Designing a nanobody against Death-on-curing protein

This site on Death-on-curing protein from Pseudomonadota poses a problem of mixed chemistry. Its helices carry leucines, isoleucines and a tryptophan alongside charged arginines, and its loops offer polar backbone groups. A binder has to cover greasy surface while leaving the polar groups with partners, either its own atoms or water.

Target sequence: MGEVTEPVWIEAELALAIHDRQLAEHGGPIGVRDAAALESALGRPRNQWAYGESDLCALAAAYAYGVARNHPFTDGNKRTAWVLARLFLALNNVQVGFAPEDAIQMVLALASGSLGEGEVARWFKARLS

Starting nanobody: QVQLQESGGGLVQAGGSLRLSCAASGNTSSILKTGWYRQAPGKERELVASIHSGGRTNYADSVKGRFTISRDNAKNTVYLQMNSLKPEDTAVYYCAALDLDLLLRLAYYGHDHHYWGQGTQVTVSS

A model of the two together, with the target as the first chain:
């Protein structure tokens, strides 16, 4: 049993509120396309932690990967994937620094399938501040 | 916008107690987490304690068992009760609030998504 404190998790209610706010600001069709895909995406980092993953950057990457690849929402999955990862790190007292262009490029690569979950985790780790 | 005002700092003898207050004003409904940080001269700022909107708390090992963070939602105020104070607790204490609206507006910027108070000095003498 690790001595790592259990992270603060993002619950579905908060993830939905974040998505709704982002559509209100940026446009796009609203709603959940696949509720099971959303639950799977939100469960992914929690399951990884339960099986021994203690790296908060890896868990943040799991949020981003789950939403970007599972497409639980009708629209806005890329931005929501990114925001959930950023929120998870902030909730758990992890600060990162980066130029906006670098973040946008990473998110686009993740959404297109050219960047894997482990690469997202390393992207965050390289930018810890 | 959110404004944070710390109070309750001061000079206290070792073994004594102080209670810090962090009063939040402005649009406080989107605050997800409020924390106390401290910075001693020549040292990095460190997290002391935090409380999330759901009530979950976190403490630095160096203060666990001596400090308690709590929240009064009616007053929009977060408290840090500091007992059994030691000279090494001497620092400027800052309140910071993680705000969802700020995070969403600045999501692609690598900047801090917290609002910060001005700080209050705590000095613990022998």

All structures and outcomes here are computed, and none comes from a measurement. Residues are numbered sequentially along each chain, without an antibody numbering scheme. Every edit is in the nanobody, whose binding loops are CDR1, CDR2 and CDR3, and each mutant is made from and compared with the best design so far.

1. What does L103A do in CDR3? It causes a large predicted loss. Leu103 rests against target Leu87, and alanine still reaches that residue, though with three fewer carbons. Nearby contacts shift, with binder Leu98 leaving target Leu91 and binder Leu104 leaving target Val83. A few new contacts form elsewhere, but they probably cannot make up for the thinner hydrophobic packing. The starting design is kept.

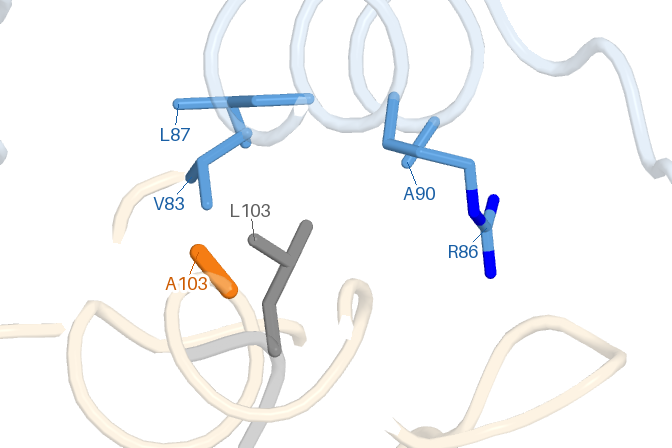
L103A is shown with the old side chain in gray, the new one in orange, and target Val83, Arg86, Leu87 and Ala90 in blue. The close-ups each come from a single predicted structure, whose polar contacts are dashed; a bond that most other predictions lack is treated as absent in the text.

2. How does Y108F, further along CDR3, fare? Predicted binding is unchanged. Tyr108 lies against target Trp82, Ala103 and Ile104, and phenylalanine keeps all three while adding target Arg79. This suggests that the ring does the work and the hydroxyl contributes little. The edit is not carried forward.

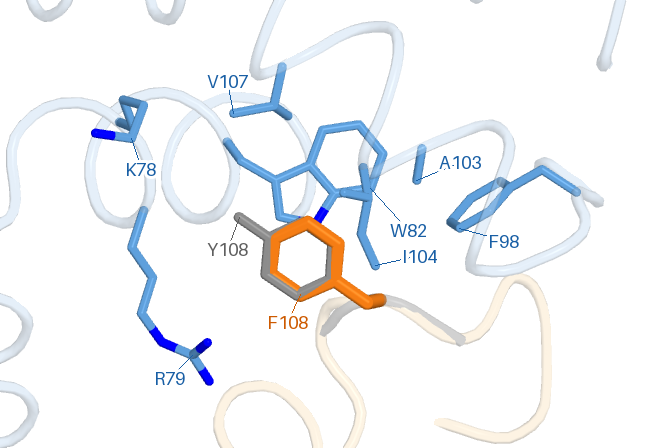
Y108F is shown among target residues including Arg79, Trp82, Ala103 and Ile104.

3. What follows from Y109G + D112H, both in CDR3? Predicted binding is greatly reduced, and the mutant cannot be placed reliably on the target. Beforehand, Tyr109 covers target Pro100 and hydrogen-bonds through its backbone to target Arg86, while Asp112 only grazes target Gln95. Glycine removes the ring and may loosen the loop, but there are no trustworthy new contacts to check, and neither edit can be blamed alone. Both are dropped.

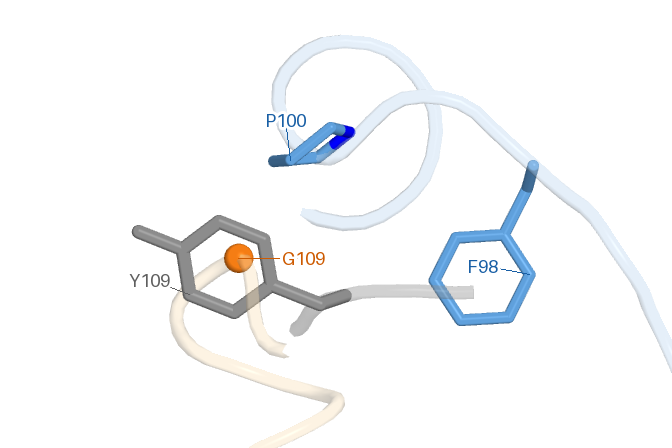
Y109G, with the mutant laid onto the earlier design's pose, is shown near target Phe98 and Pro100.

4. What is the effect of G110F in the same loop? It is predicted to be damaging. Gly110 skims target Val96, Gly97 and Phe98. Phenylalanine makes firmer contact with the first two, but the backbone of neighboring binder Tyr109 loses its hydrogen bond to target Arg86. Glycine may allow a loop shape that a bulky residue disturbs, and it stays.

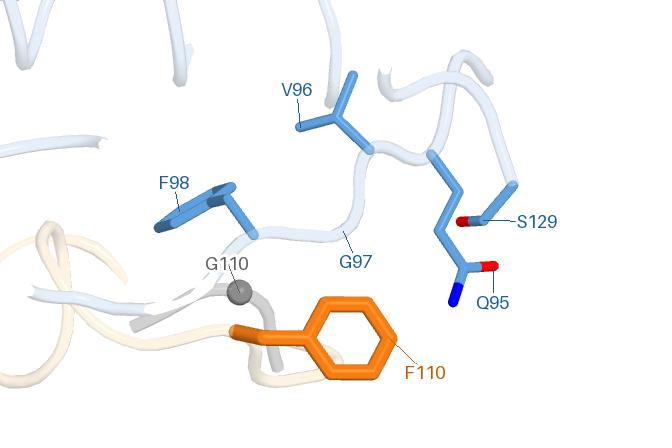
G110F is shown beside target Gln95, Val96, Gly97 and Phe98.

5. How does the CDR3 pair Y108W + H113T compare? It gives a predicted gain and becomes the best design so far. Trp108 keeps the tyrosine's contacts with target Trp82, Ala103 and Ile104 and extends to target Arg79 and Val107. Thr113 gives up the histidine's hydrogen bond to target Arg86 and only brushes that residue and target Ala90. The broader ring covering more of a largely hydrophobic patch is a plausible explanation, but the edits are not tested separately, so the gain belongs to the pair.

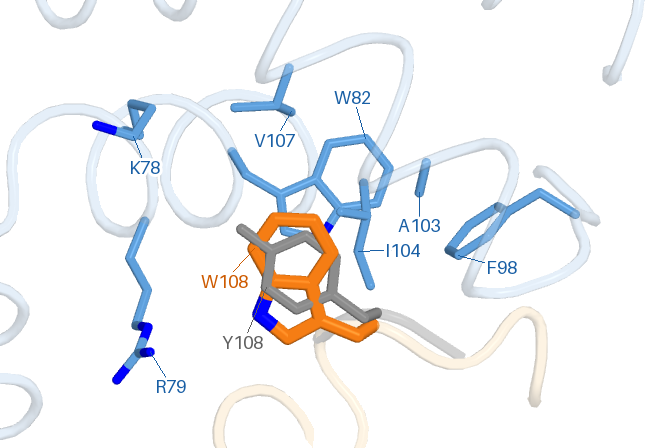
Y108W is shown with target Arg79, Trp82, Ala103, Ile104 and Val107.

6. What happens with R56Q + L106I, in CDR2 and CDR3 respectively? The pair is predicted to be tolerated, with no clear change. Arg56 hydrogen-bonds to the backbone of target Glu6 and Pro7 and leans on target Val8. Glutamine, also a hydrogen-bond donor, keeps all but the Pro7 bond. Either side chain at binder position 106 makes only glancing contact with target Arg86, so the interface chemistry seems largely preserved. Neither edit is adopted.

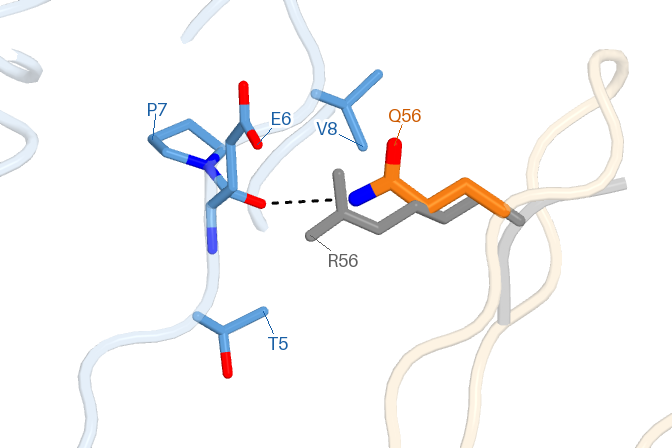
R56Q is shown next to target Thr5, Glu6, Pro7 and Val8.

7. What does Y109L do in CDR3? It leaves predicted binding about the same. Leucine has only marginal contact with target Phe98 and Pro100, and two backbone hydrogen bonds disappear: binder 109 to target Arg86, and binder Gly110 to target Phe98. The contacts do not explain why this costs so little, which cautions against blaming the G110F loss on the Arg86 bond alone. Tyr109 is retained.

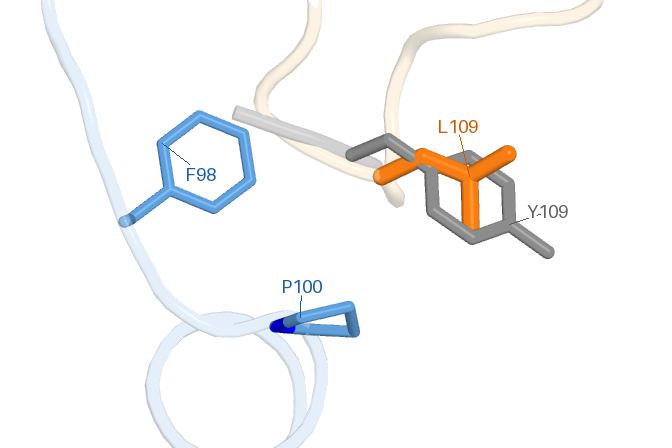
Y109L is shown with target Phe98 and Pro100.

8. What comes of D101Y + A107Y in CDR3? This mutant is expected to be a much weaker binder. Asp101 forms a salt bridge with target Arg21, whereas tyrosine lies against the arginine without balancing its charge. Tyr107 keeps the alanine's backbone hydrogen bonds to target Trp82 and Arg86 and adds packing against target Trp82 and Val83, but binder Trp108 loses touch with target Arg79. The lost charge pair, crowding near Trp108, or both could be responsible. The pair is discarded.

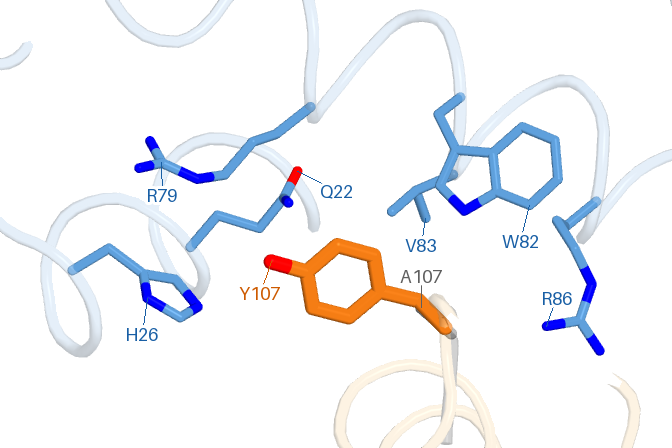
A107Y is shown among target residues including Arg79, Trp82, Val83 and Arg86.

9. How does L103A + A107L, which exchanges two CDR3 side chains, turn out? Predicted binding is reduced. Ala103 scarcely reaches target Leu87, while Leu107 now presses on target Arg86 and Leu87, keeping its backbone bond to Arg86 but losing the one to target Trp82. Binder Leu100 also moves from target Ile18 to Leu14 and Arg21. The new leucine may partly fill the space left by the old one, apparently without replacing it fully. Neither edit is kept.

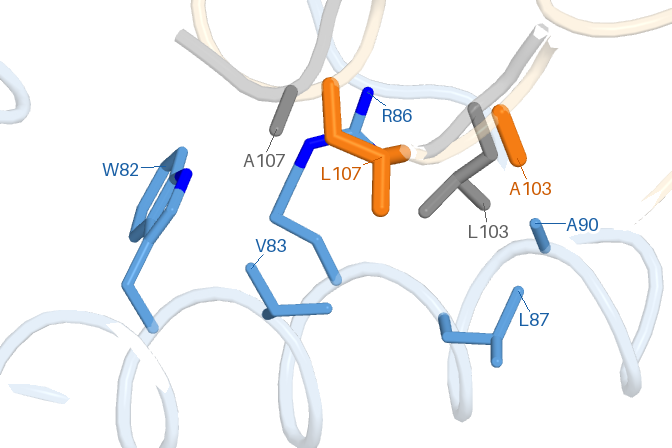
A107L and L103A are shown with target Trp82, Val83, Arg86, Leu87 and Ala90.

10. What is the result of L32A + L98I, in CDR1 and CDR3? It is predicted to be severely damaging. Both leucines sit against target Leu91. Ala32 nearly loses that contact, whereas Ile98 still meets target Ala90 and Leu91. In CDR2, His52 loses its hydrogen bond to the backbone of target Leu91, and Arg56 comes away from target Val8. A disturbed cluster around Leu91 is a reasonable inference, though each edit's share is unknown. Both leucines stay.

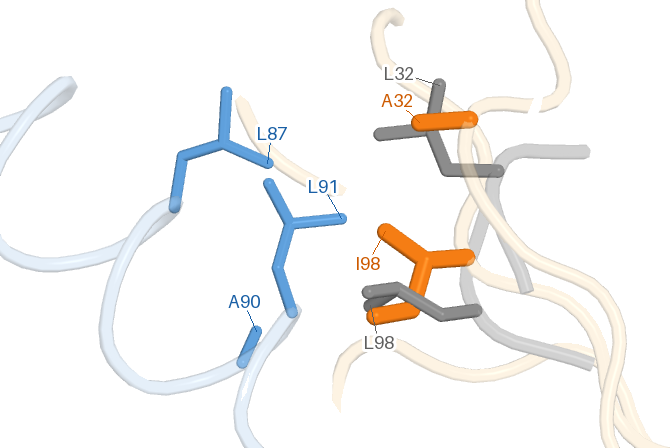
L98I and L32A are shown beside target Leu87, Ala90 and Leu91.

11. What does the CDR3 pair L104Y + D112F bring? It brings a large predicted loss. Leu104 contacts target Arg21 and Val83, and tyrosine adds target Gln22 and Glu25. Phe112 settles on target Ala90, whereas the aspartate hardly meets target Gln95. These added contacts do not explain the loss, although the rings might fit awkwardly or shield polar groups from water. The mutant is set aside.

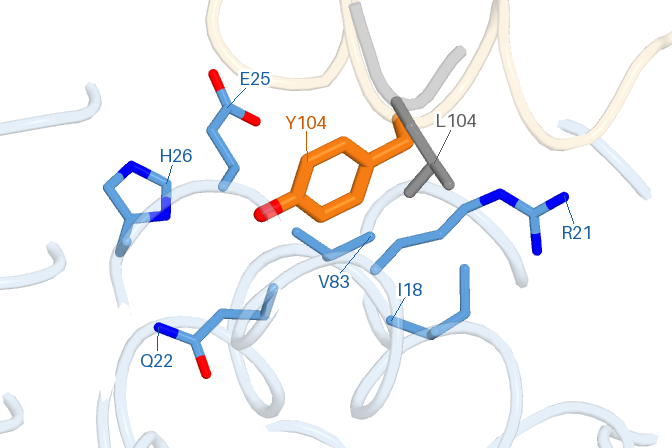
L104Y is shown with target Ile18, Arg21, Gln22, Glu25 and Val83.

12. How does L103F fare in CDR3? Predicted binding is improved, and this mutant becomes the best design so far. Where leucine meets only target Leu87, phenylalanine spans target Arg86, Leu87 and Ala90. Binder Leu32 also gains contact with target Leu87, and the backbone of binder His111 bonds to target Arg86, although binder Arg56 loses its bond to target Pro7. The flat ring probably covers this helix face more completely, including the nonpolar stem of the arginine.

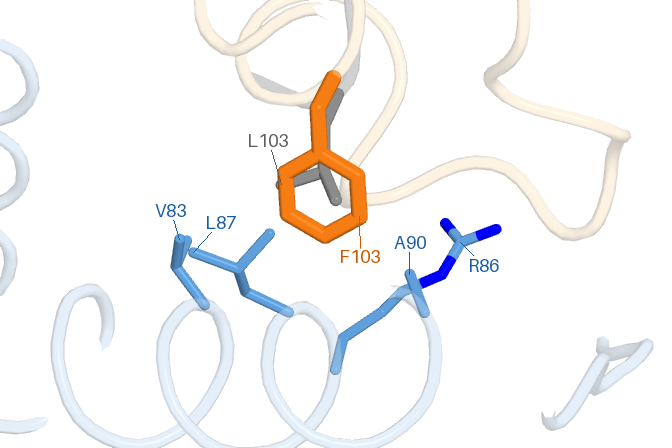
L103F is shown against target Val83, Arg86, Leu87 and Ala90.

13. What is the effect of A107W in CDR3? The mutant is expected to be a weaker binder. Tryptophan keeps the backbone bonds to target Trp82 and Arg86 and adds packing against target Arg79, Trp82 and Val83. However, binder Phe103 loses target Ala90, binder Trp108 loses target Arg79, and binder His111 loses its bond to target Arg86. Bulk here seems to displace the neighbors, a reading consistent with the losses of the pairs containing Tyr107 or Leu107. Ala107 remains.

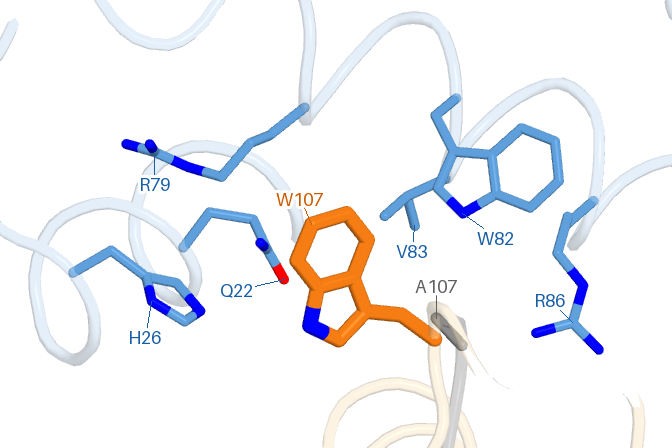
A107W is shown with target Arg79, Trp82, Val83 and Arg86.

14. What does R56Y change in CDR2? Predicted binding is essentially unchanged. Tyrosine stays against target Val8 but lacks the arginine's hydrogen bond to the backbone of target Glu6, and binder Leu106 loses a backbone bond to target Arg86. Together with the Gln56 mutant, this suggests that position 56 does not need a positive charge. With no advantage predicted, Arg56 is kept.

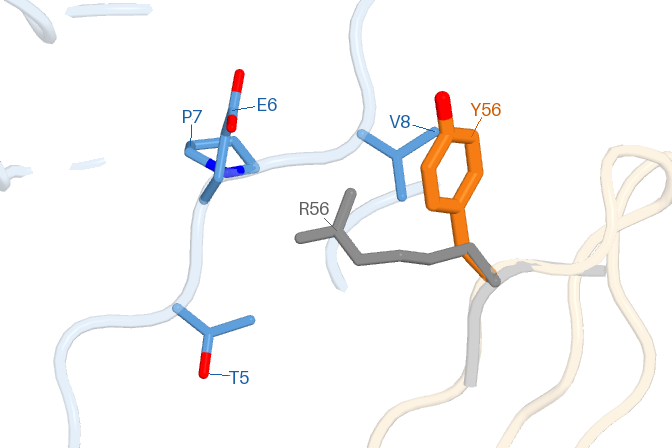
R56Y is shown alongside target Thr5, Glu6, Pro7 and Val8.

15. What happens with R56M + F103I, in CDR2 and CDR3? Predicted binding is sharply reduced. Met56 keeps contact with target Val8 and loses the bond to target Glu6. Ile103 gives up the ring's contacts with target Arg86 and Ala90 and only grazes target Leu87, which binder Leu32 also leaves. Since Tyr56 loses the same bond with little effect, F103I is the likelier cause, though it is not tested alone. Neither edit is carried forward.

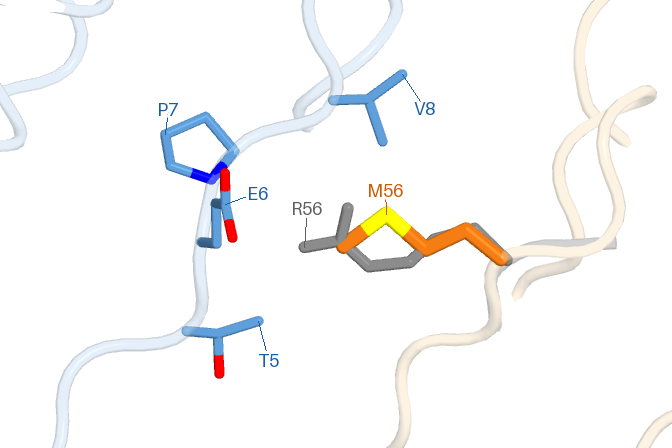
R56M is shown near target Thr5, Glu6, Pro7 and Val8.

The best design overall carries L103F + Y108W + H113T. Its interface is modelled with confidence, and it is expected to be a much stronger binder than the starting nanobody.

Final sequence: QVQLQESGGGLVQAGGSLRLSCAASGNTSSILKTGWYRQAPGKERELVASIHSGGRTNYADSVKGRFTISRDNAKNTVYLQMNSLKPEDTAVYYCAALDLDLFLRLAWYGHDTHYWGQGTQVTVSS

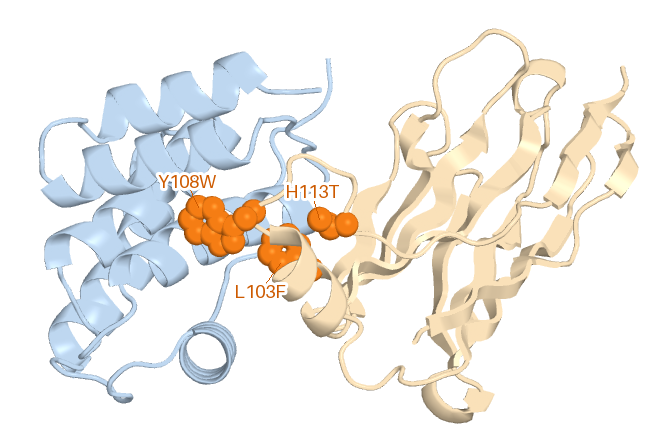
The whole final complex is shown with the target in pale blue, the binder in pale orange, and the side chains changed by L103F + Y108W + H113T as orange spheres.

Against this target, the predictions favor a CDR3 that lays aromatic side chains on two patches. Binder position 103 does best with phenylalanine over target Arg86, Leu87 and Ala90. Binder position 108 accepts each ring tried against target Trp82, Ala103 and Ile104, with tryptophan favored in combination with Thr113. Around them, the favored design keeps Leu32 and Leu98 on target Leu91, Leu100 on target Ile18, and both Leu104 and the acidic Asp101 at target Arg21. Its CDR3 backbone supplies hydrogen bonds to target Trp82 and Arg86, while its Lys33 and His52 bond to the target backbone at Ala90 and Leu91.

Binder position 56 is predicted to tolerate glutamine or tyrosine, and position 109 leucine. The predictions argue against alanine at 103, tryptophan at 107 and phenylalanine at 110, so the last two positions are best left small. On the less certain evidence of paired edits, they also discourage shrinking Leu32, removing the charge of Asp101, and placing isoleucine at 103, glycine at 109 or rings at 104 and 112. Extra bulk appears to be favored where it extends an existing hydrophobic contact and leaves the neighboring packing in place.